Student: The target is a bacterial nucleotidyltransferase family protein: MKLTREYVLEQLEQHAEELRAFGVTRIGLFGSVARGEASEDSDLDFVIELKEYTSDAFFDTAFFLEDLFGCKVDIGTIRSIRPELKDQILSEAVYAETI

The starting binder is a nanobody: QVQLVETGGGLVQAGGSLRLSCAASGNISGIYDMGWFRQAPGKQRELVAAIDLDEEATYADSVKGRFTISRDNTKGSVYLQMNSLKPEDTAVYYCAASYQSSLFRQSIYWGRGTQVTVSS

In silico complex, binder last:
Amino acid sequence: MKLTREYVLEQLEQHAEELRAFGVTRIGLFGSVARGEASEDSDLDFVIELKEYTSDAFFDTAFFLEDLFGCKVDIGTIRSIRPELKDQILSEAVYAETI
Amino acid sequence: QVQLVETGGGLVQAGGSLRLSCAASGNISGIYDMGWFRQAPGKQRELVAAIDLDEEATYADSVKGRFTISRDNTKGSVYLQMNSLKPEDTAVYYCAASYQSSLFRQSIYWGRGTQVTVSS
């Protein structure tokens, strides 16, 4: 099944309680899936915010998303975005209404 | 690129102990947080323990007091000492590390897993 932006956002909304339980306060999809340019080989790219950063919150969120979508996920906090990419990533990110 | 390889799994009787090791290969200077997850047949994968660069550890409630996570930052290794093992601890155990990616200064990689089987 090909992953679309709409499908990904719908799944995030359906699992909002699990994401909130990990401490996720925002989650945004970006990259090729967000632009509608994805192939079957595309990774999912997420930028997140956590209420409070902890190692377990970060790992739980990443693992949950990979399990949910069955593909590799590249995930990081907004603060961890490489500076040269920040404007680009934030301008294309589409956020789920999970909070 | 970093590869994570778990070792130390196996078959053990209830009440016994195992020590899991996870070694990172490649450029380990980019590794931040490390952790252990497990997945039993028919169950969701769950966090077991995590540890940051300052060696601050967190544990799942089900393993507190029985399991100890530790790390060697010079080797890029993480360990899980598992004591007082129960049949409920039977699972595939996965090592995970947060690591720099092309997009983020901190992202996540994990290993392929090692089987732990606790017999009654």

What is the site like?

Tutor: The target offers hydrophobic helix residues F58, F59, A62 and F63, with S55 and D56 nearby. It also presents a strand through D74 and I75, the acidic D43 and D45, and a stretch including S80, R82 and L85. Numbering is sequential along each chain, not an antibody scheme. Every structure and binding effect here is computed rather than measured.

Student: What does the first round, S101D+I108L in the binder's CDR3, do?

Tutor: The starting design has no reliable pose, so the old contacts are unknown. The predicted effect is strongly positive, and this becomes the working design. L108 rests against target F59, A62 and F63, and its backbone hydrogen-bonds to target K72, while D101 makes no lasting contact. Leucine's shape may suit that hydrophobic patch, though neither substitution is tested alone.

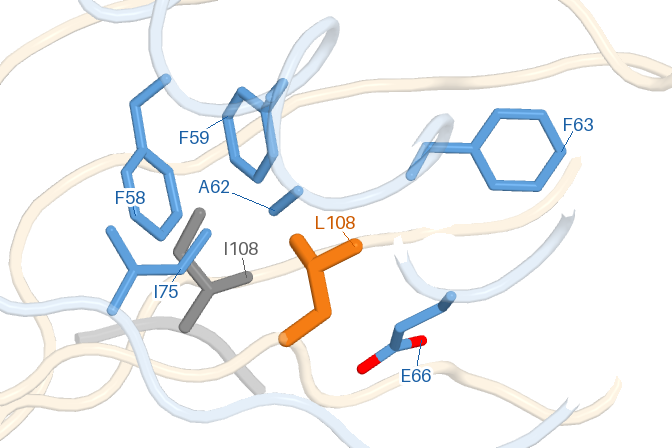
I108L near target F59, A62 and F63, with the old side chain gray, the new one orange and target residues blue. In every panel, a dashed line is a polar contact in that particular model; the description keeps to bonds found in a majority of the models.

Student: What about L103M in CDR3, where leucine touches target L85?

Tutor: Predicted binding is essentially unchanged, so leucine stays. Methionine meets the same residue, suggesting that either hydrophobic side chain serves.

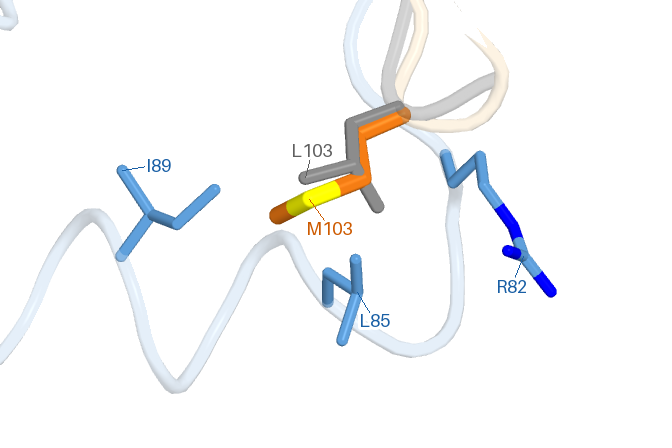
L103M beside target R82, L85 and I89.

Student: And I51V+T58L in CDR2?

Tutor: Binder I51 grazes target S55, and T58 lies against target D56. The pair is expected to hurt and is dropped. V51 still grazes, and L58 adds target T54, but binder A50 loses target D56. Leucine may be a poor neighbour for an acidic side chain, though valine could share the blame.

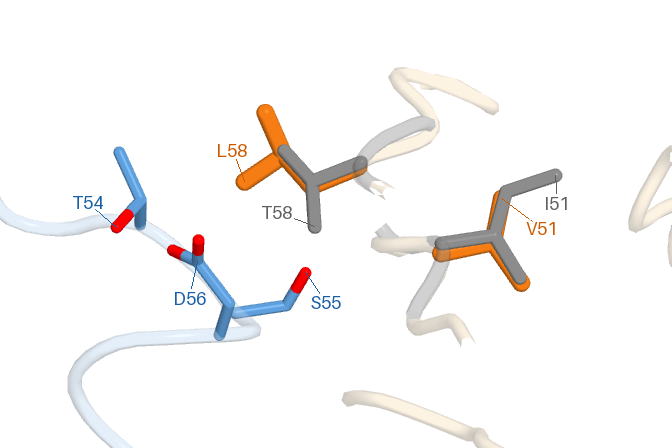
I51V+T58L near target T54, S55 and D56.

Student: How does A50F+F104I fare?

Tutor: A50 in CDR2 contacts target S55, D56 and F59. F104 in CDR3 contacts target S80, I81 and R82, with a backbone hydrogen bond to S80. The variant is far less likely to bind, by the model, and is discarded. No reliable pose remains, perhaps because phenylalanine cannot fit where alanine sits.

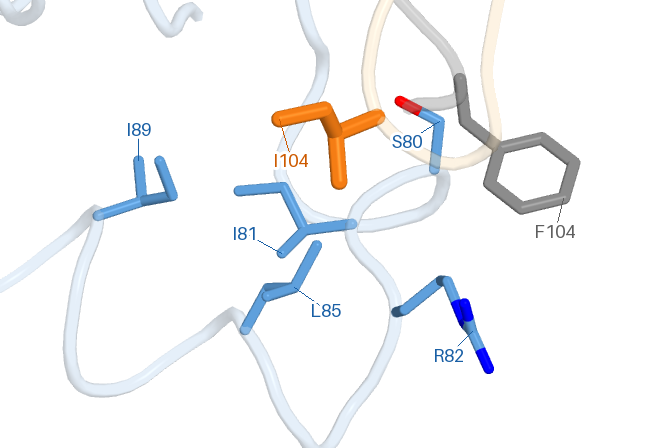
F104I beside target S80, I81 and R82.

Student: What happens with S102T+S107P in CDR3?

Tutor: The S102 backbone hydrogen-bonds to target R82, and S107 to target K72. The predicted effect is strongly negative, so both serines stay. The binder cannot be placed with confidence. Proline may distort the loop, although threonine's extra methyl could also interfere.

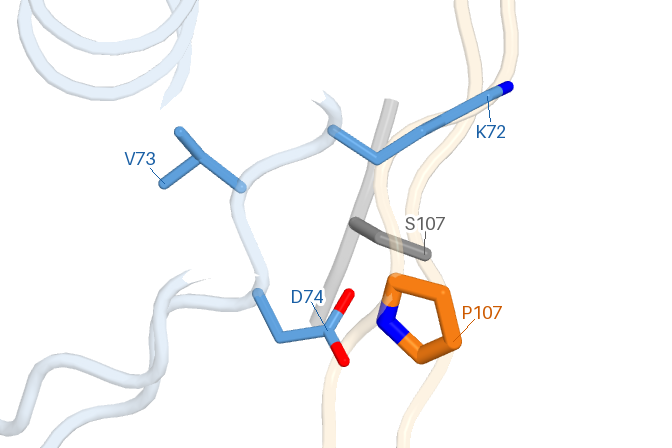
S107P alongside target K72, V73 and D74.

Student: And D52L+L108I?

Tutor: D52 in CDR2 only brushes target S55, while L108 covers target F59, A62 and F63. This is predicted to diminish binding sharply and is rejected. The pose becomes uncertain with isoleucine restored, even though D101 remains. That fits a preference for leucine at 108, but D52L clouds the comparison.

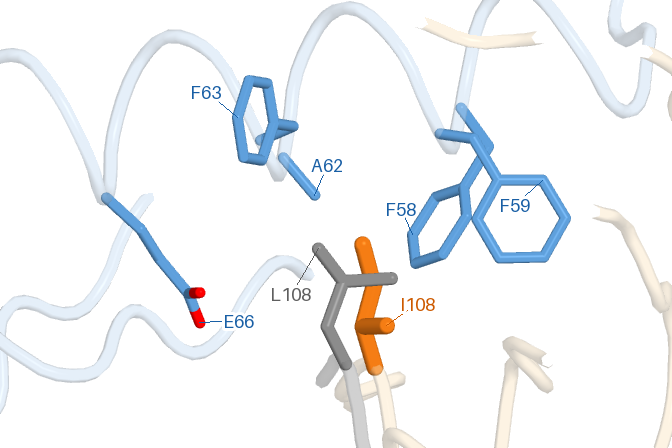
L108I near target F59, A62 and F63.

Student: What does T58R do alone, given threonine's contact with target D56?

Tutor: It is expected to help and joins the working design. R58 lies against target T54 and D56 and forms a salt bridge with the latter. A long, positive side chain probably suits this acidic edge.

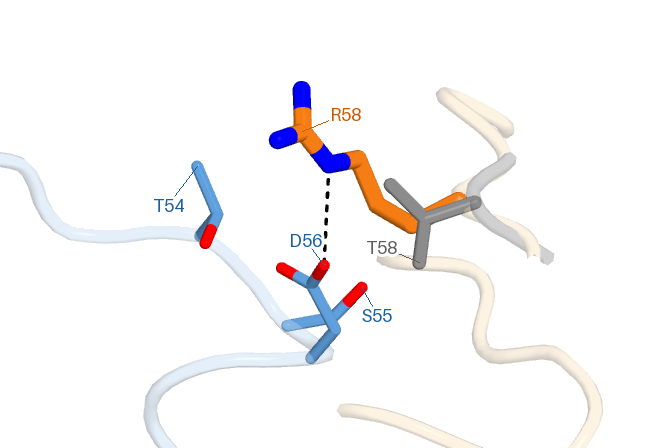
T58R beside target T54, S55 and D56.

Student: How about R105Q+S107R in CDR3?

Tutor: R105 forms salt bridges with target D45 and D74, while S107 now just skims target K72, V73 and D74. The pair is predicted to boost binding, and both are carried forward. Q105 contacts target F30, D74 and I75, hydrogen-bonding to D45 and the D74 backbone. R107 touches target K72 and forms salt bridges with D43 and D74, though binder L108 loses target E66. Moving the charge plausibly lets the loop engage more of the acidic cluster.

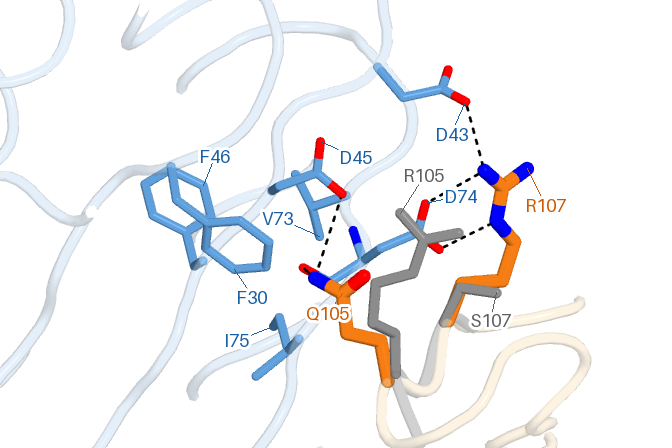
R105Q+S107R with target F30, D43, D45 and D74.

Student: What comes of G35L+F104L?

Tutor: G35 in CDR1 hardly reaches target F59, and F104 now nestles among target F30, G76, S80, I81 and I89. The pair is expected to hurt badly and is not kept. No dependable pose emerges, possibly because position 35 has no room for leucine.

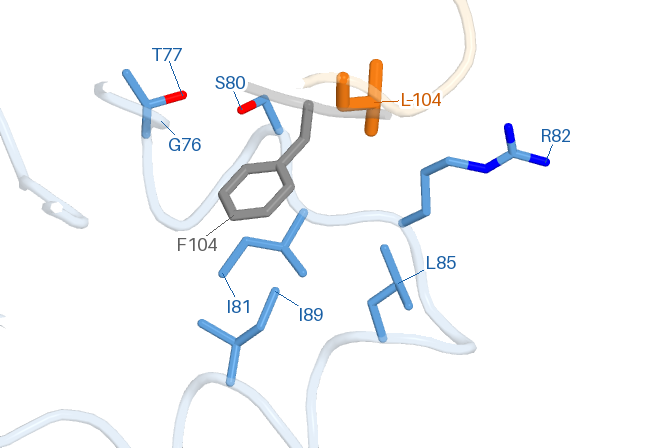
F104L overlaid on the earlier design's pose, near target G76, S80, I81 and I89.

Student: And F104W+Q106A in CDR3?

Tutor: F104 occupies that same pocket, while Q106 touches target F58 and pairs backbone to backbone with target I75. The predicted effect is about neutral, leaving the working design unchanged. W104 adds target V47 and T77, and A106 keeps both of glutamine's interactions. The backbone at 106 may therefore matter more than the side chain.

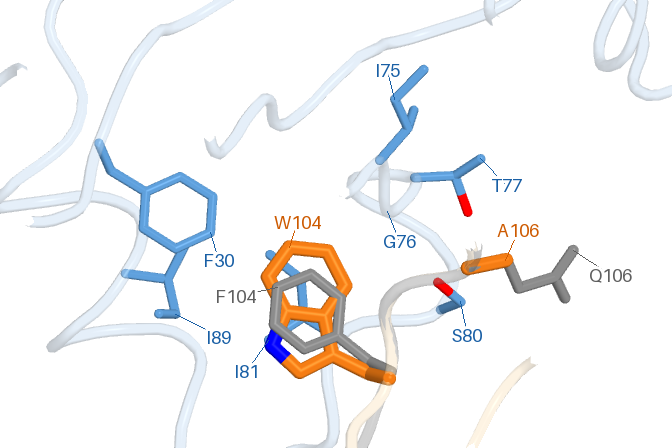
F104W+Q106A among target F30, I75, T77 and I81.

Student: What about A96R+F104L, also in CDR3?

Tutor: A96 sits against target F59, and F104 fills its pocket. By the model, this variant is much less likely to bind, so it is set aside. It has no trustworthy pose. A bulky, charged arginine beside the target's aromatic ring is a plausible cause, although F104L may contribute.

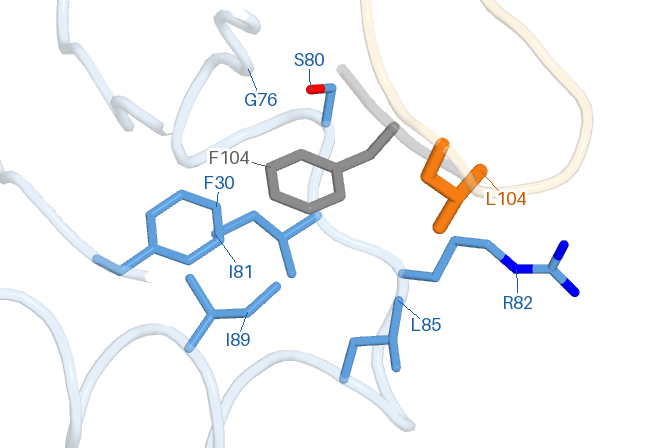
F104L superimposed on the earlier design's pose, with target F30, S80, I81 and I89.

Student: How does R58N+S98I turn out?

Tutor: R58 now forms its salt bridge with target E52 and still touches T54 and D56. S98 in CDR3 contacts target F58. The predicted effect is negative, and neither is retained. N58 hydrogen-bonds to target S55 and touches D56, while I98 adds target F59. Losing the salt bridge may outweigh those gains.

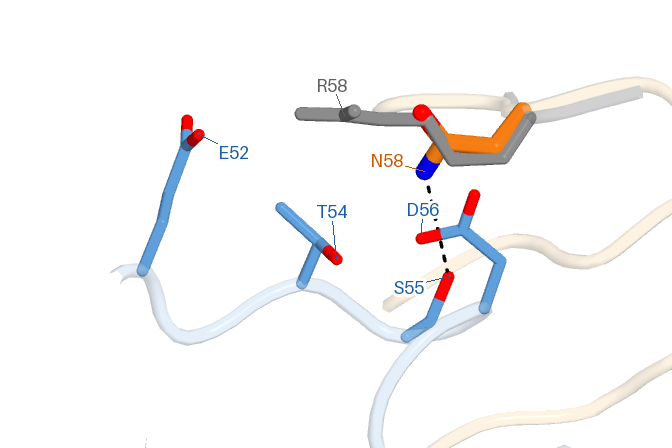
R58N near target E52, T54, S55 and D56.

Student: What if F104N alone replaces the ring in that pocket?

Tutor: Predicted binding stays about level, and phenylalanine remains. N104 instead hydrogen-bonds to the target's S80 backbone and touches R82. Elsewhere, binder D33 gains a hydrogen bond to target S55, binder L47 and A50 lose some packing, and binder D33 and D52 approach the like-charged target D56. These contacts do not readily explain the tolerance. Still, it suggests that the partner substitutions drove the earlier losses involving 104.

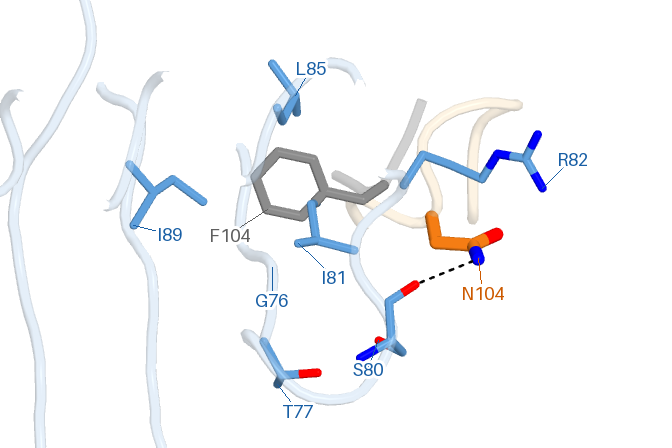
F104N beside target S80, I81 and R82.

Student: And G35F+Q105T?

Tutor: G35 lightly touches target F59, and Q105 engages target F30, D45, D74 and I75. The pair is predicted to diminish binding greatly and is dropped. The binder adopts a different pose, with F35 making no stable contact and T105 hydrogen-bonding to target S80 and touching R82. Bulk at 35 is again a suspect, though not an isolated one.

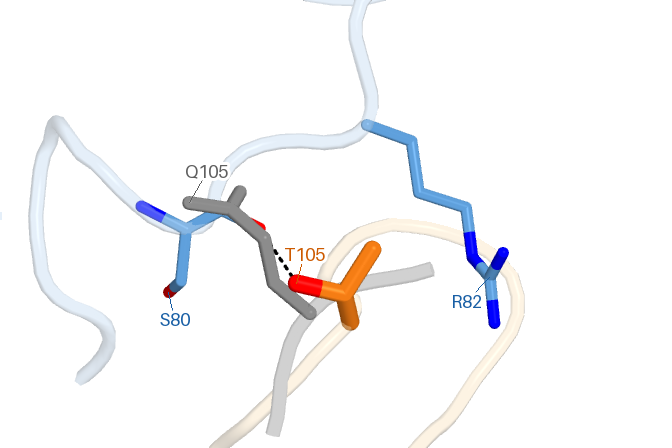
Q105T near target S80 and R82, with the old binder laid onto the variant's pose.

Student: What does D33Y+Q105R do?

Tutor: D33 in CDR1 contacts target S55 and F59, and Q105 has the contacts just described. Little change in binding is expected, so the working design stands. Y33 adds target T54 and F58, and R105 forms a salt bridge with target D45. Binder F104 trades target F30, G76 and I89 for R82. The gains and losses may cancel.

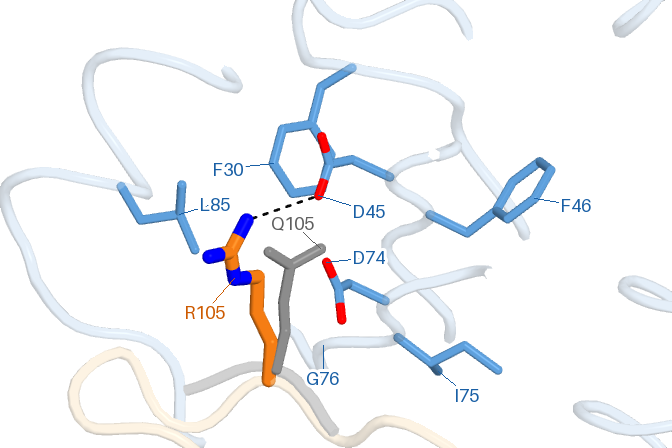
Q105R among target F30, D45, D74 and I75.

Student: How about Q105K+Q106P?

Tutor: Q105 hydrogen-bonds to target D45 and D74, and Q106 meets target F58 and the I75 backbone. This is expected to hurt severely and is rejected. Yet K105 forms salt bridges with both acids, and P106 keeps its contacts, including a backbone hydrogen bond. Binder A96 loses target F59, but the contacts hardly explain so large a drop. Proline's rigidity and missing amide hydrogen may weaken the strand pairing.

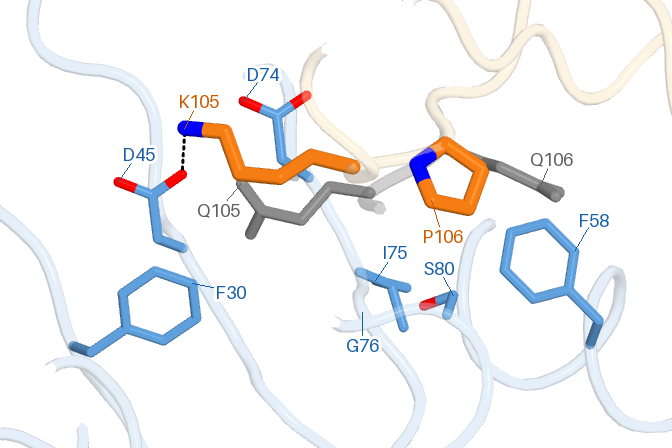
Q105K+Q106P with target D45, F58, D74 and I75.

Student: Which design is best overall?

Tutor: The one carrying T58R+S101D+R105Q+S107R+I108L. By the model, it is far more likely to bind than the start, and its interface is confidently predicted: QVQLVETGGGLVQAGGSLRLSCAASGNISGIYDMGWFRQAPGKQRELVAAIDLDEEARYADSVKGRFTISRDNTKGSVYLQMNSLKPEDTAVYYCAASYQDSLFQQRLYWGRGTQVTVSS

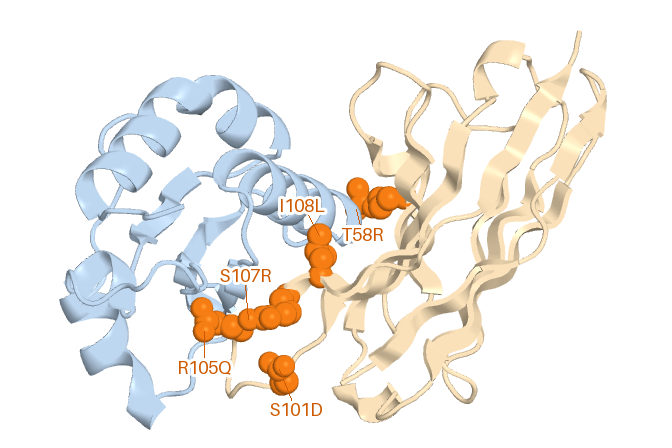
The whole final complex, with the target pale blue, the binder pale orange and side chains that differ from the start as orange spheres.

Student: What does this target want from a binder?

Tutor: The predictions favor hydrophobic cover over target F59, A62 and F63, supplied by binder L108 with framework F37, L47 and W110. They favor arginine at binder 58 near target E52 and D56, and Q105 together with R107 facing target D43, D45 and D74. Binder 106 pairs its backbone with target I75, as either glutamine or alanine.

Binder 103 accepts leucine or methionine, and 104 tolerates tryptophan or asparagine despite phenylalanine's extensive packing. The predictions argue against bulky replacements for binder G35, A50 and A96, all near target F59, and against proline at 106 or 107, although each of those warnings rests on paired substitutions.